# Minibinder edits at the surface of a Cytophagales globin domain

The target is a globin domain-containing protein from Cytophagales.

Target sequence: MTFHQIQLIKGSYQLVAALPAEAVGQLFYDRLFTTAPEVRPLFSRTSVPEQSRKLLATLTYVITRLDQLDSVVADVEALARRHVRYGVQEHHYDAVGQALLWTLEQGLGKAWTPEVQAAWQACYTLLSGAMLDATQRPEHLPSHTPH

Starting binder: SSSTRKKIVFIMALFLLFGPQLYDVLRRRKGGPLVEFLESLLEIEEEEIEDFSEEEKELVRNAQEQMREIIRLARQ

The two are predicted to dock like this:
Amino acid sequence: MTFHQIQLIKGSYQLVAALPAEAVGQLFYDRLFTTAPEVRPLFSRTSVPEQSRKLLATLTYVITRLDQLDSVVADVEALARRHVRYGVQEHHYDAVGQALLWTLEQGLGKAWTPEVQAAWQACYTLLSGAMLDATQRPEHLPSHTPH
Amino acid sequence: SSSTRKKIVFIMALFLLFGPQLYDVLRRRKGGPLVEFLESLLEIEEEEIEDFSEEEKELVRNAQEQMREIIRLARQ
Repeated sequence: MTFHQIQLIKGSYQLVAALPAEAVGQLFYDRLFTTAPEVRPLFSRTSVPEQSRKLLATLTYVITRLDQLDSVVADVEALARRHVRYGVQEHHYDAVGQALLWTLEQGLGKAWTPEVQAAWQACYTLLSGAMLDATQRPEHLPSHTPH
Repeated sequence: SSSTRKKIVFIMALFLLFGPQLYDVLRRRKGGPLVEFLESLLEIEEEEIEDFSEEEKELVRNAQEQMREIIRLARQ
């Protein structure tokens, strides 16, 4: 992911963050549950407004630190590229990424340019790859072991 | 180290963001290594993150809560 793409993401995210968080979350969860109804039980104990606030807080944490990802990102990108190629042998639905990109398109309107779309797609490919790598290599992350 | 633990907060943020995908993967693959990984993250105690910001601690707690729910649902 290039520096220009990071700036496009941060700029467009500022526009999204200015929208009501409950409205953004409603769009996102309605889309997610329509396209992947099997994940609905994960949220059965949380109200949509509470879940929307957590979503936006988590996304803000990640987006504001994308430039700090560069010190981690070189290792993560190499791992994600290898693991994404491995995972391509199996069909993986990225319902979260698709719901989020759709929500951004709705919220940004004319600000959702092909360049902004490409930047967000690259971002979520990288982040999804990092998540998948972590699940396949637990020894690369700290584990709690009693001293 | 503190740097390694900060990277863990970032990974937990990803899992919180991609929790539905993580649940879908677990449900489909019956992943022993995935369950072991989630359980290792649940074993992180408050004293191990004591030097984190309150924002980061809350993120860790929220991620752990979701991981417990994912494991619970996957065992049904």

All structures and binding outcomes described here are computed predictions, not measurements.

## Along the binder's helix 1

Step 1 is T4R, near the start of helix 1, where the threonine makes no lasting contact with the target. By the model, the variant is more likely to bind, and it becomes the parent sequence. R4 hydrogen-bonds to the backbone of target S143, probably because the longer side chain can reach a loop that threonine cannot.

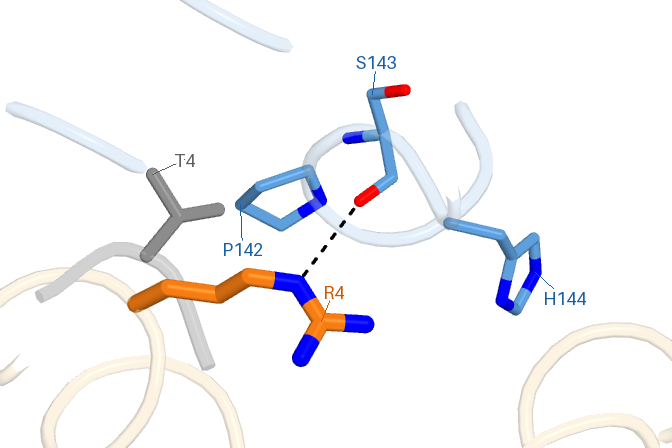
T4R beside target P142, S143 and H144, with the old side chain gray, the new one orange and target residues blue. Here and below, any dashes link polar atoms that lie close in one sampled model; the text goes by what most predictions agree on, which may be fewer bonds.

Step 2, P20N, replaces a proline nestled among target L32, V39, L42, F43 and V96. The model rates this variant less likely to bind, so the edit is dropped. Of those neighbors, N20 keeps only L42 and F43. A polar amide probably suits this hydrophobic pocket less well than the compact proline ring.

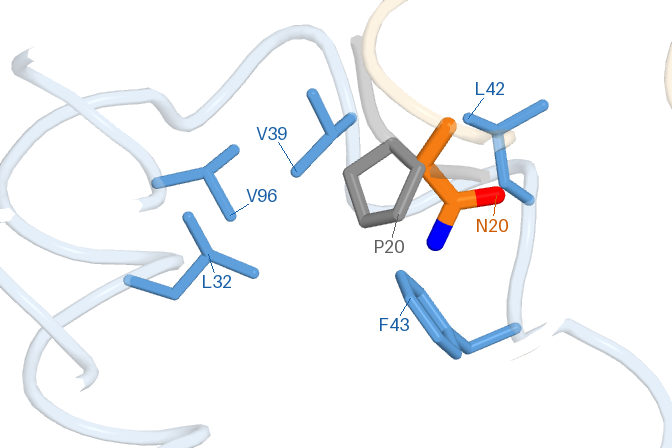
P20N with target L32, V39, L42, F43 and V96.

Step 3 combines Q21L, L22T and L73E. Q21 lies against target Y93 and V96 and hydrogen-bonds to the Y93 backbone, L22 meets target M131, and L73 in helix 3 covers target P41 and L42. Binding becomes far less likely in the model, and none of the edits is kept. L21 adds contact with target H92 but loses the hydrogen bond, T22 only grazes M131, and E73 has no stable partner. Losing the leucines' nonpolar packing is a plausible cause, though the effects cannot be separated.

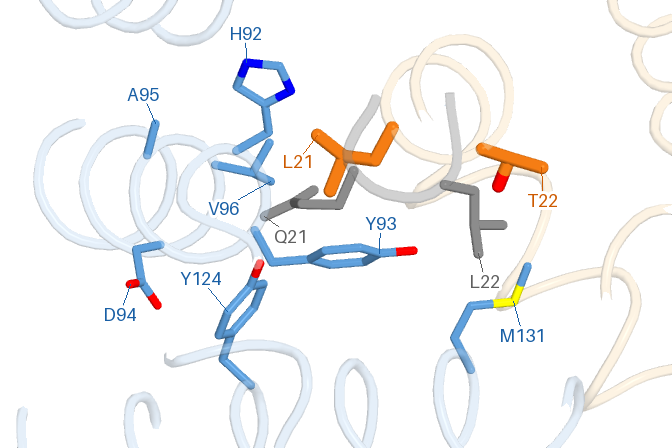
Q21L and L22T near target H92, Y93, V96 and M131.

## Helix 3 against target Y61

In step 4, L59R changes a binder leucine that rests on target Y61. The variant is far less likely to bind, by the model, and is set aside. No reliable pose emerges, so its contacts are unknown. Arginine may disrupt the nonpolar packing while bringing positive charge close to target R65.

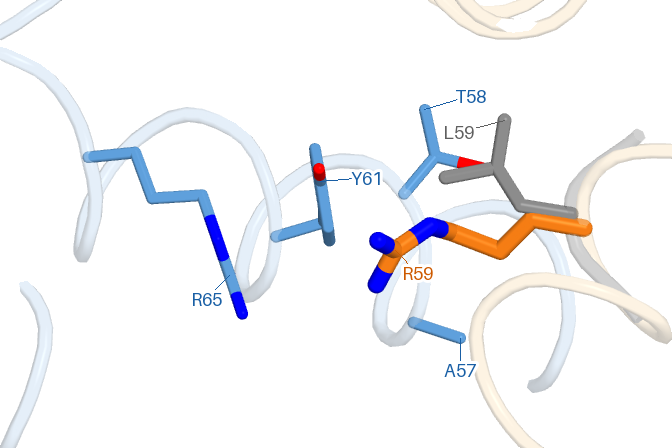
L59R laid onto the parent sequence's pose, with target A57, T58, Y61 and R65.

Step 5 makes the edit E55W, at a glutamate that touches target Y61 and forms a salt bridge with target R65. Modelled binding is less likely, and the parent sequence stands. W55 contacts target A57 and Y61, but the bridge goes, neighboring binder E56 leaves Y61, and binder E65 loses its bridge to target K54. The bulky ring probably unsettles how this helix sits.

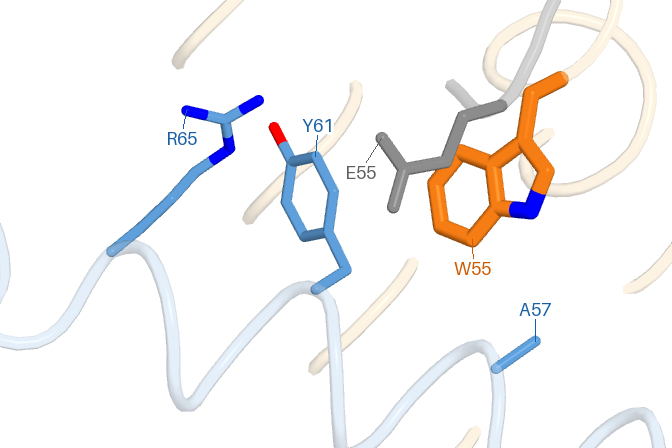
E55W with target A57, Y61 and R65.

## The middle of helix 1 and its surroundings

Step 6, Q21A, removes the glutamine that contacts target Y93 and V96 and hydrogen-bonds to the Y93 backbone. The model finds the variant about as likely to bind, and it is not adopted. A21 sits against target H92 and Y93 without the hydrogen bond. That bond therefore seems dispensable, and its loss is unlikely to explain step 3.

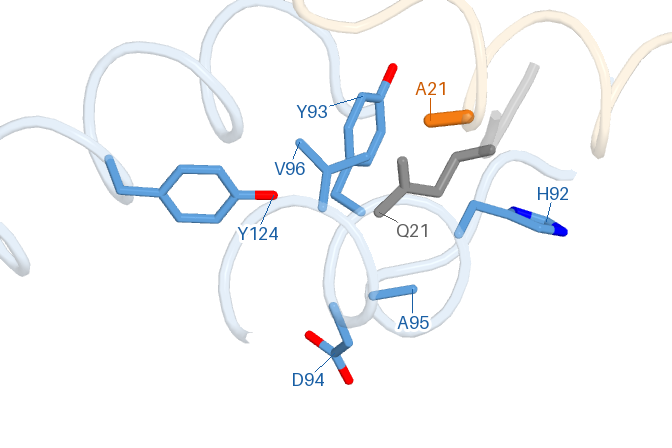
Q21A with target H92, Y93, D94 and V96.

Step 7 brings together F18I, F37Y and E56V. F18 is surrounded by target V96, Y124, L127, S128 and M131. F37 in helix 2 touches target A134 and P138, and E56 in helix 3 lies against and hydrogen-bonds to target Y61. By the model, the combination is far less likely to bind, and it is discarded. The complex cannot be placed with confidence. Isoleucine may fill the aromatic ring's space poorly, but either of the other edits could be responsible.

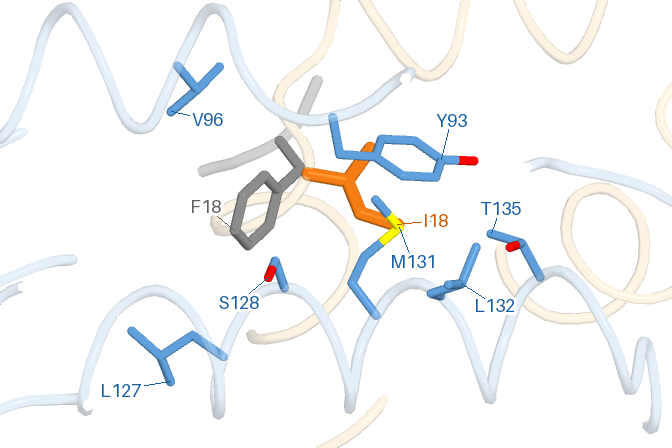
F18I laid onto the parent sequence's pose, among target V96, L127, S128 and M131.

The edits in step 8 are V9I, P20Y and S40P. V9 touches target Y61, P20 occupies its hydrophobic pocket, and S40 in helix 2 only brushes target L141 and H144. The model makes this variant far less likely to bind, leaving the parent sequence unchanged. I9 stays on Y61 and P40 meets L141, while Y20 loses target L32, V39 and V96, just as asparagine does. Tyrosine may be too large for the pocket, although a new proline could also distort helix 2.

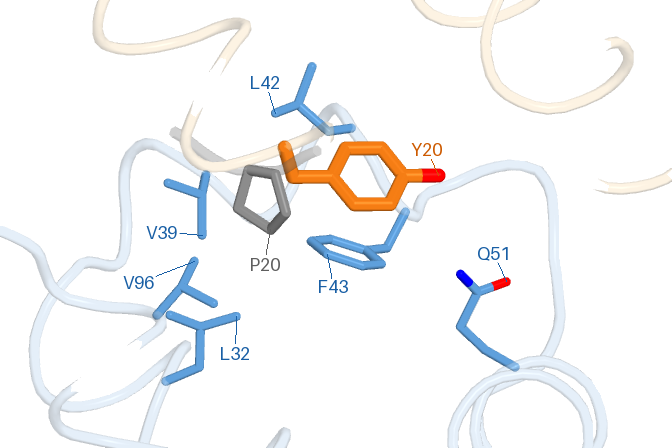
P20Y with target L32, V39, L42, F43, Q51 and V96.

Step 9 is Y23E, at a tyrosine lying across target V39 and L42. The resulting design is far less likely to bind, by the model, and is not kept. E23 retains only L42, and binder F15 and F18 also lose contacts. The likely cost comes from replacing a broad aromatic surface with a negative charge near target E38.

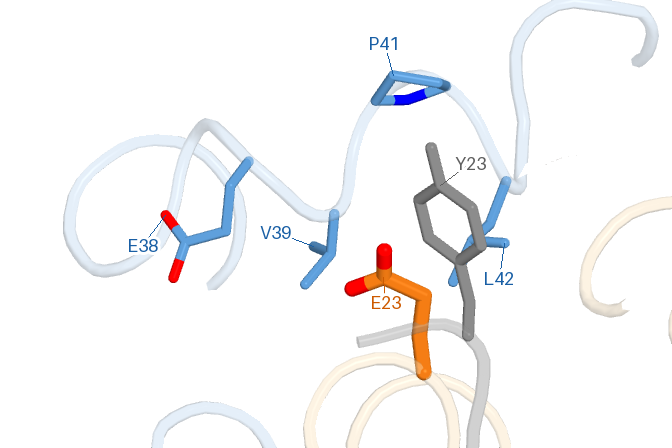
Y23E with target E38, V39, P41 and L42.

In step 10, A13M alters an alanine in faint contact with target T58 and V62. The model judges binding less likely, so alanine stays. M13 reaches target T58, Y61 and V62, while binder I11 loses target L141. The added contacts do not explain the result, though methionine may crowd a tight space.

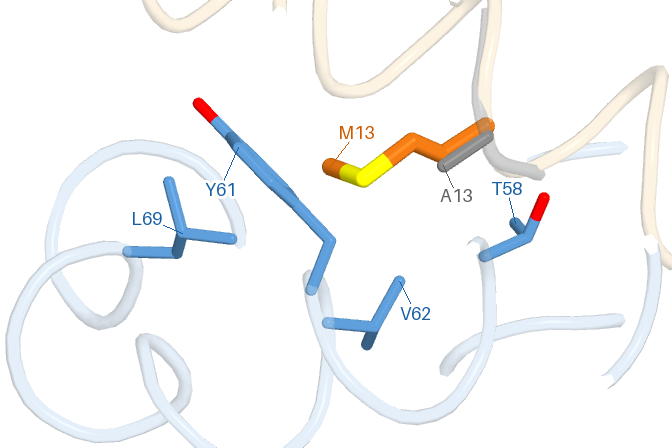
A13M with target T58, Y61, V62 and L69.

## The edges of the helix 1 contact

Step 11, D24L, replaces an aspartate that sits close to the likewise negative target E38. This design is more likely to bind in the model and takes over as the parent sequence. L24 only grazes E38, so relief of charge repulsion is a better explanation than new packing.

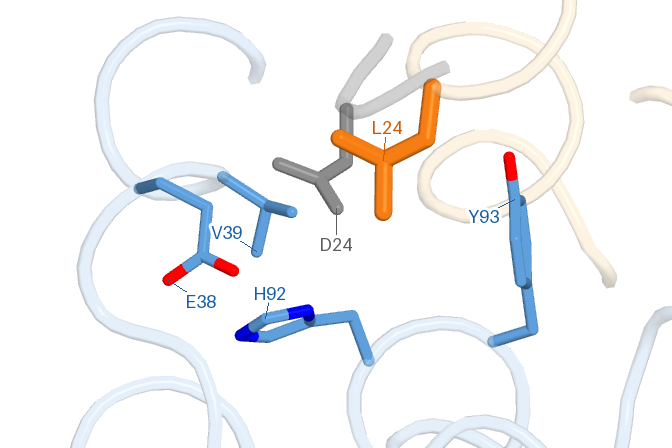
D24L with target E38, V39, H92 and Y93.

Step 12 introduces S3Q, at a serine with no consistent target partner. By the model, binding is less likely, and the parent sequence is retained. Q3 hydrogen-bonds to target S71, binder A13 leaves target Y61, and other helix 1 residues gain packing. These changes offer no clear reason for the decline.

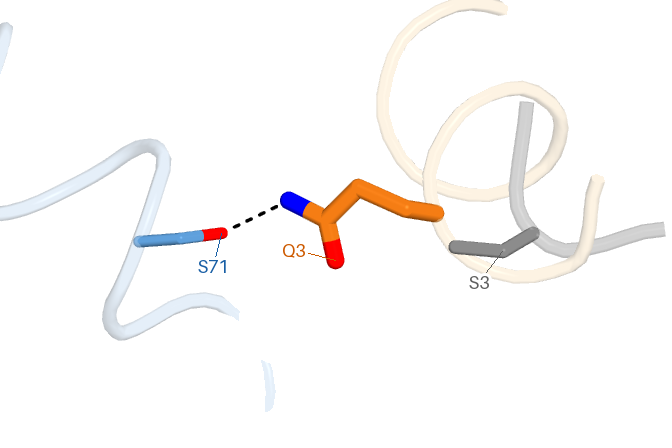
S3Q beside target S71.

Step 13 joins S3Q with F15V and V25Q. S3 is again free of steady contact, F15 rests on target M131 and A134, and V25 skims target L132 and T135. The model rates the variant more likely to bind, and all three edits enter the parent sequence. Q3 now hydrogen-bonds to the backbone of target S71, V15 keeps M131, and Q25 has no lasting contact. Binder F10 shifts from target V62 to V73, and P20 regains target L32. Since S3Q alone is unfavorable, the gain appears to need one or both of the other edits. A smaller residue at 15 may let the helix settle differently.

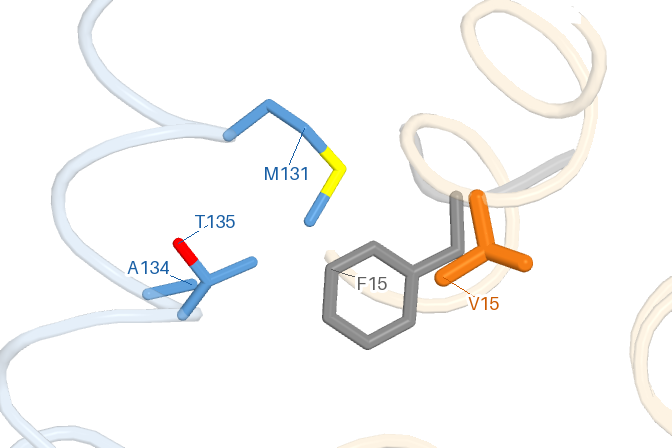
F15V with target M131, A134 and T135.

Step 14, L24A, shortens a leucine that now lies against target E38 and V39. The modelled likelihood of binding is about the same, and leucine remains. A24 makes only slight contact with V39, which supports the inference that step 11 helps by removing a negative charge.

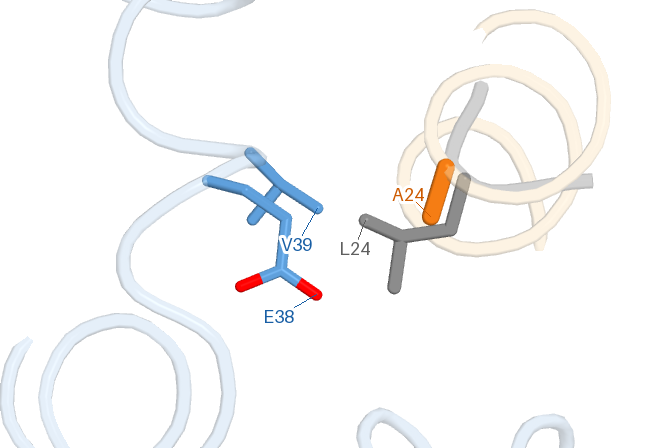
L24A with target E38 and V39.

## Charged residues around the interface

Step 15 is E69L in helix 3, where the glutamate touches target L42 and forms a salt bridge with target R45. The variant is roughly as likely to bind, by the model, and is not carried forward. L69 keeps the L42 contact without the bridge, and the bridges from binder E55 and E65 also disappear. These ion pairs seem to add little, perhaps because water competes for them.

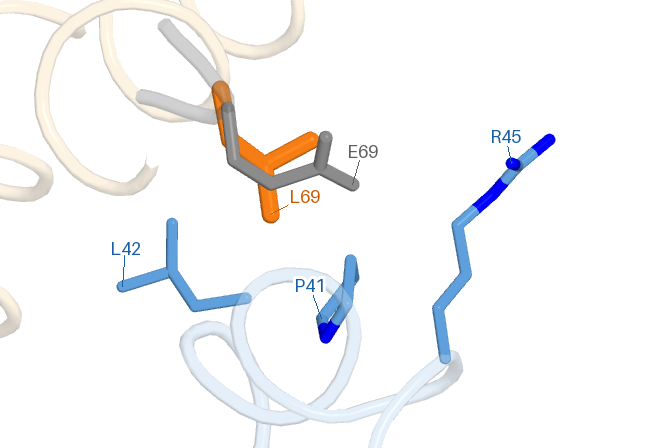
E69L with target P41, L42 and R45.

Step 16 combines K7R, L14Y and R27A in helix 1. K7 contacts target V72, L14 fits among target L127, A130 and M131, and R27 just reaches target E38. In the model, the design is far less likely to bind, so the parent sequence stands. R7 moves to target D75, Y14 keeps only M131, and A27 has no steady partner. Binder Q3 loses its hydrogen bond and V15 leaves M131. A larger, more polar residue at 14 may displace the helix, but no variant tests that edit alone.

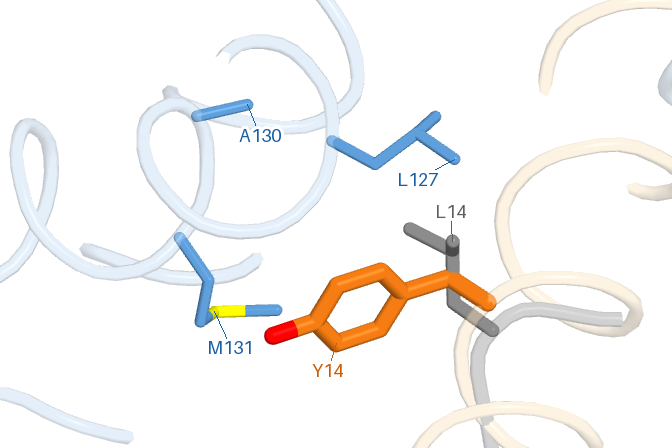
L14Y with target L127, A130 and M131.

Step 17, E55D, shortens the helix 3 glutamate that touches target Y61 and pairs with target R65. The model sees little change in how likely the design is to bind, and the edit is not adopted. D55 holds neither contact. The penalty for tryptophan in step 5 thus more probably reflects its bulk than the lost salt bridge.

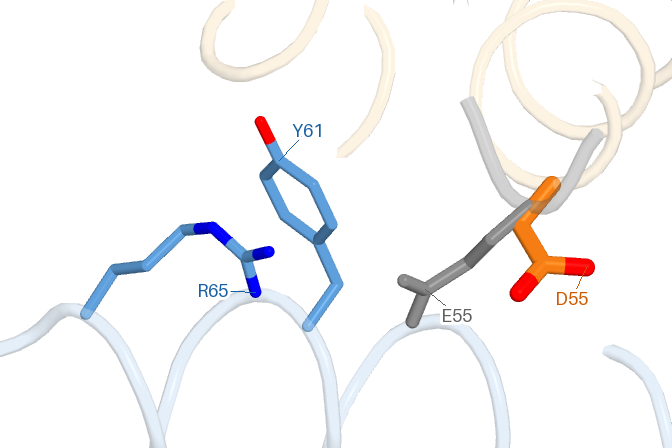
E55D with target Y61 and R65.

## What the predictions favor

The best design comes from step 13 and carries S3Q, T4R, F15V, D24L and V25Q. By the model, it is far more likely to bind than the starting binder, and its interface is predicted with confidence.

Final binder: SSQRRKKIVFIMALVLLFGPQLYLQLRRRKGGPLVEFLESLLEIEEEEIEDFSEEEKELVRNAQEQMREIIRLARQ

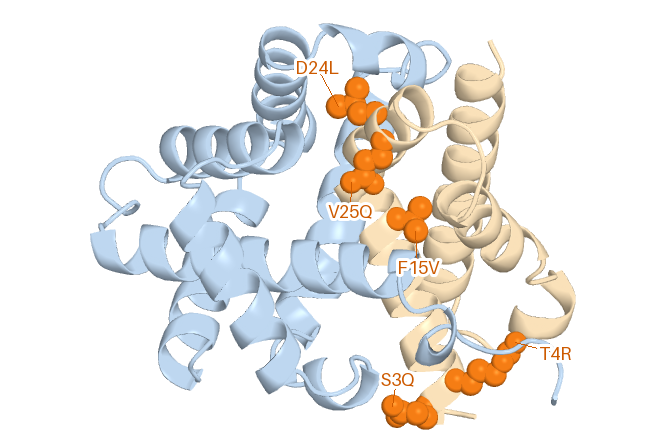
The whole final complex, with the target pale blue, the binder pale orange and side chains that differ from the start as orange spheres.

The predictions favor a largely hydrophobic interface carried by the binder's helix 1. Single edits support a compact proline at 20 in the pocket of target L32, V39, L42, F43 and V96, an aromatic residue at 23 beside target V39, and a nonpolar residue at 59 against target Y61. Binder F10, L14 and F18 meet the patch around target L127, while L22 and F37 meet target M131 and L73 covers target P41 and L42. Keeping these nonpolar residues looks prudent, though none is tested alone.

At the edges, the model favors an arginine at binder position 4 that reaches the target S143 backbone, and an uncharged residue at 24, either leucine or alanine. The hydrogen bond from binder Q21 and the salt bridges from binder E55 and E69 appear optional, and an added contact is no guarantee of a gain. The predictions argue against negative charge at binder positions 23 and 24 near target E38, arginine at 59, asparagine at 20, and bulky side chains at 13 and 55.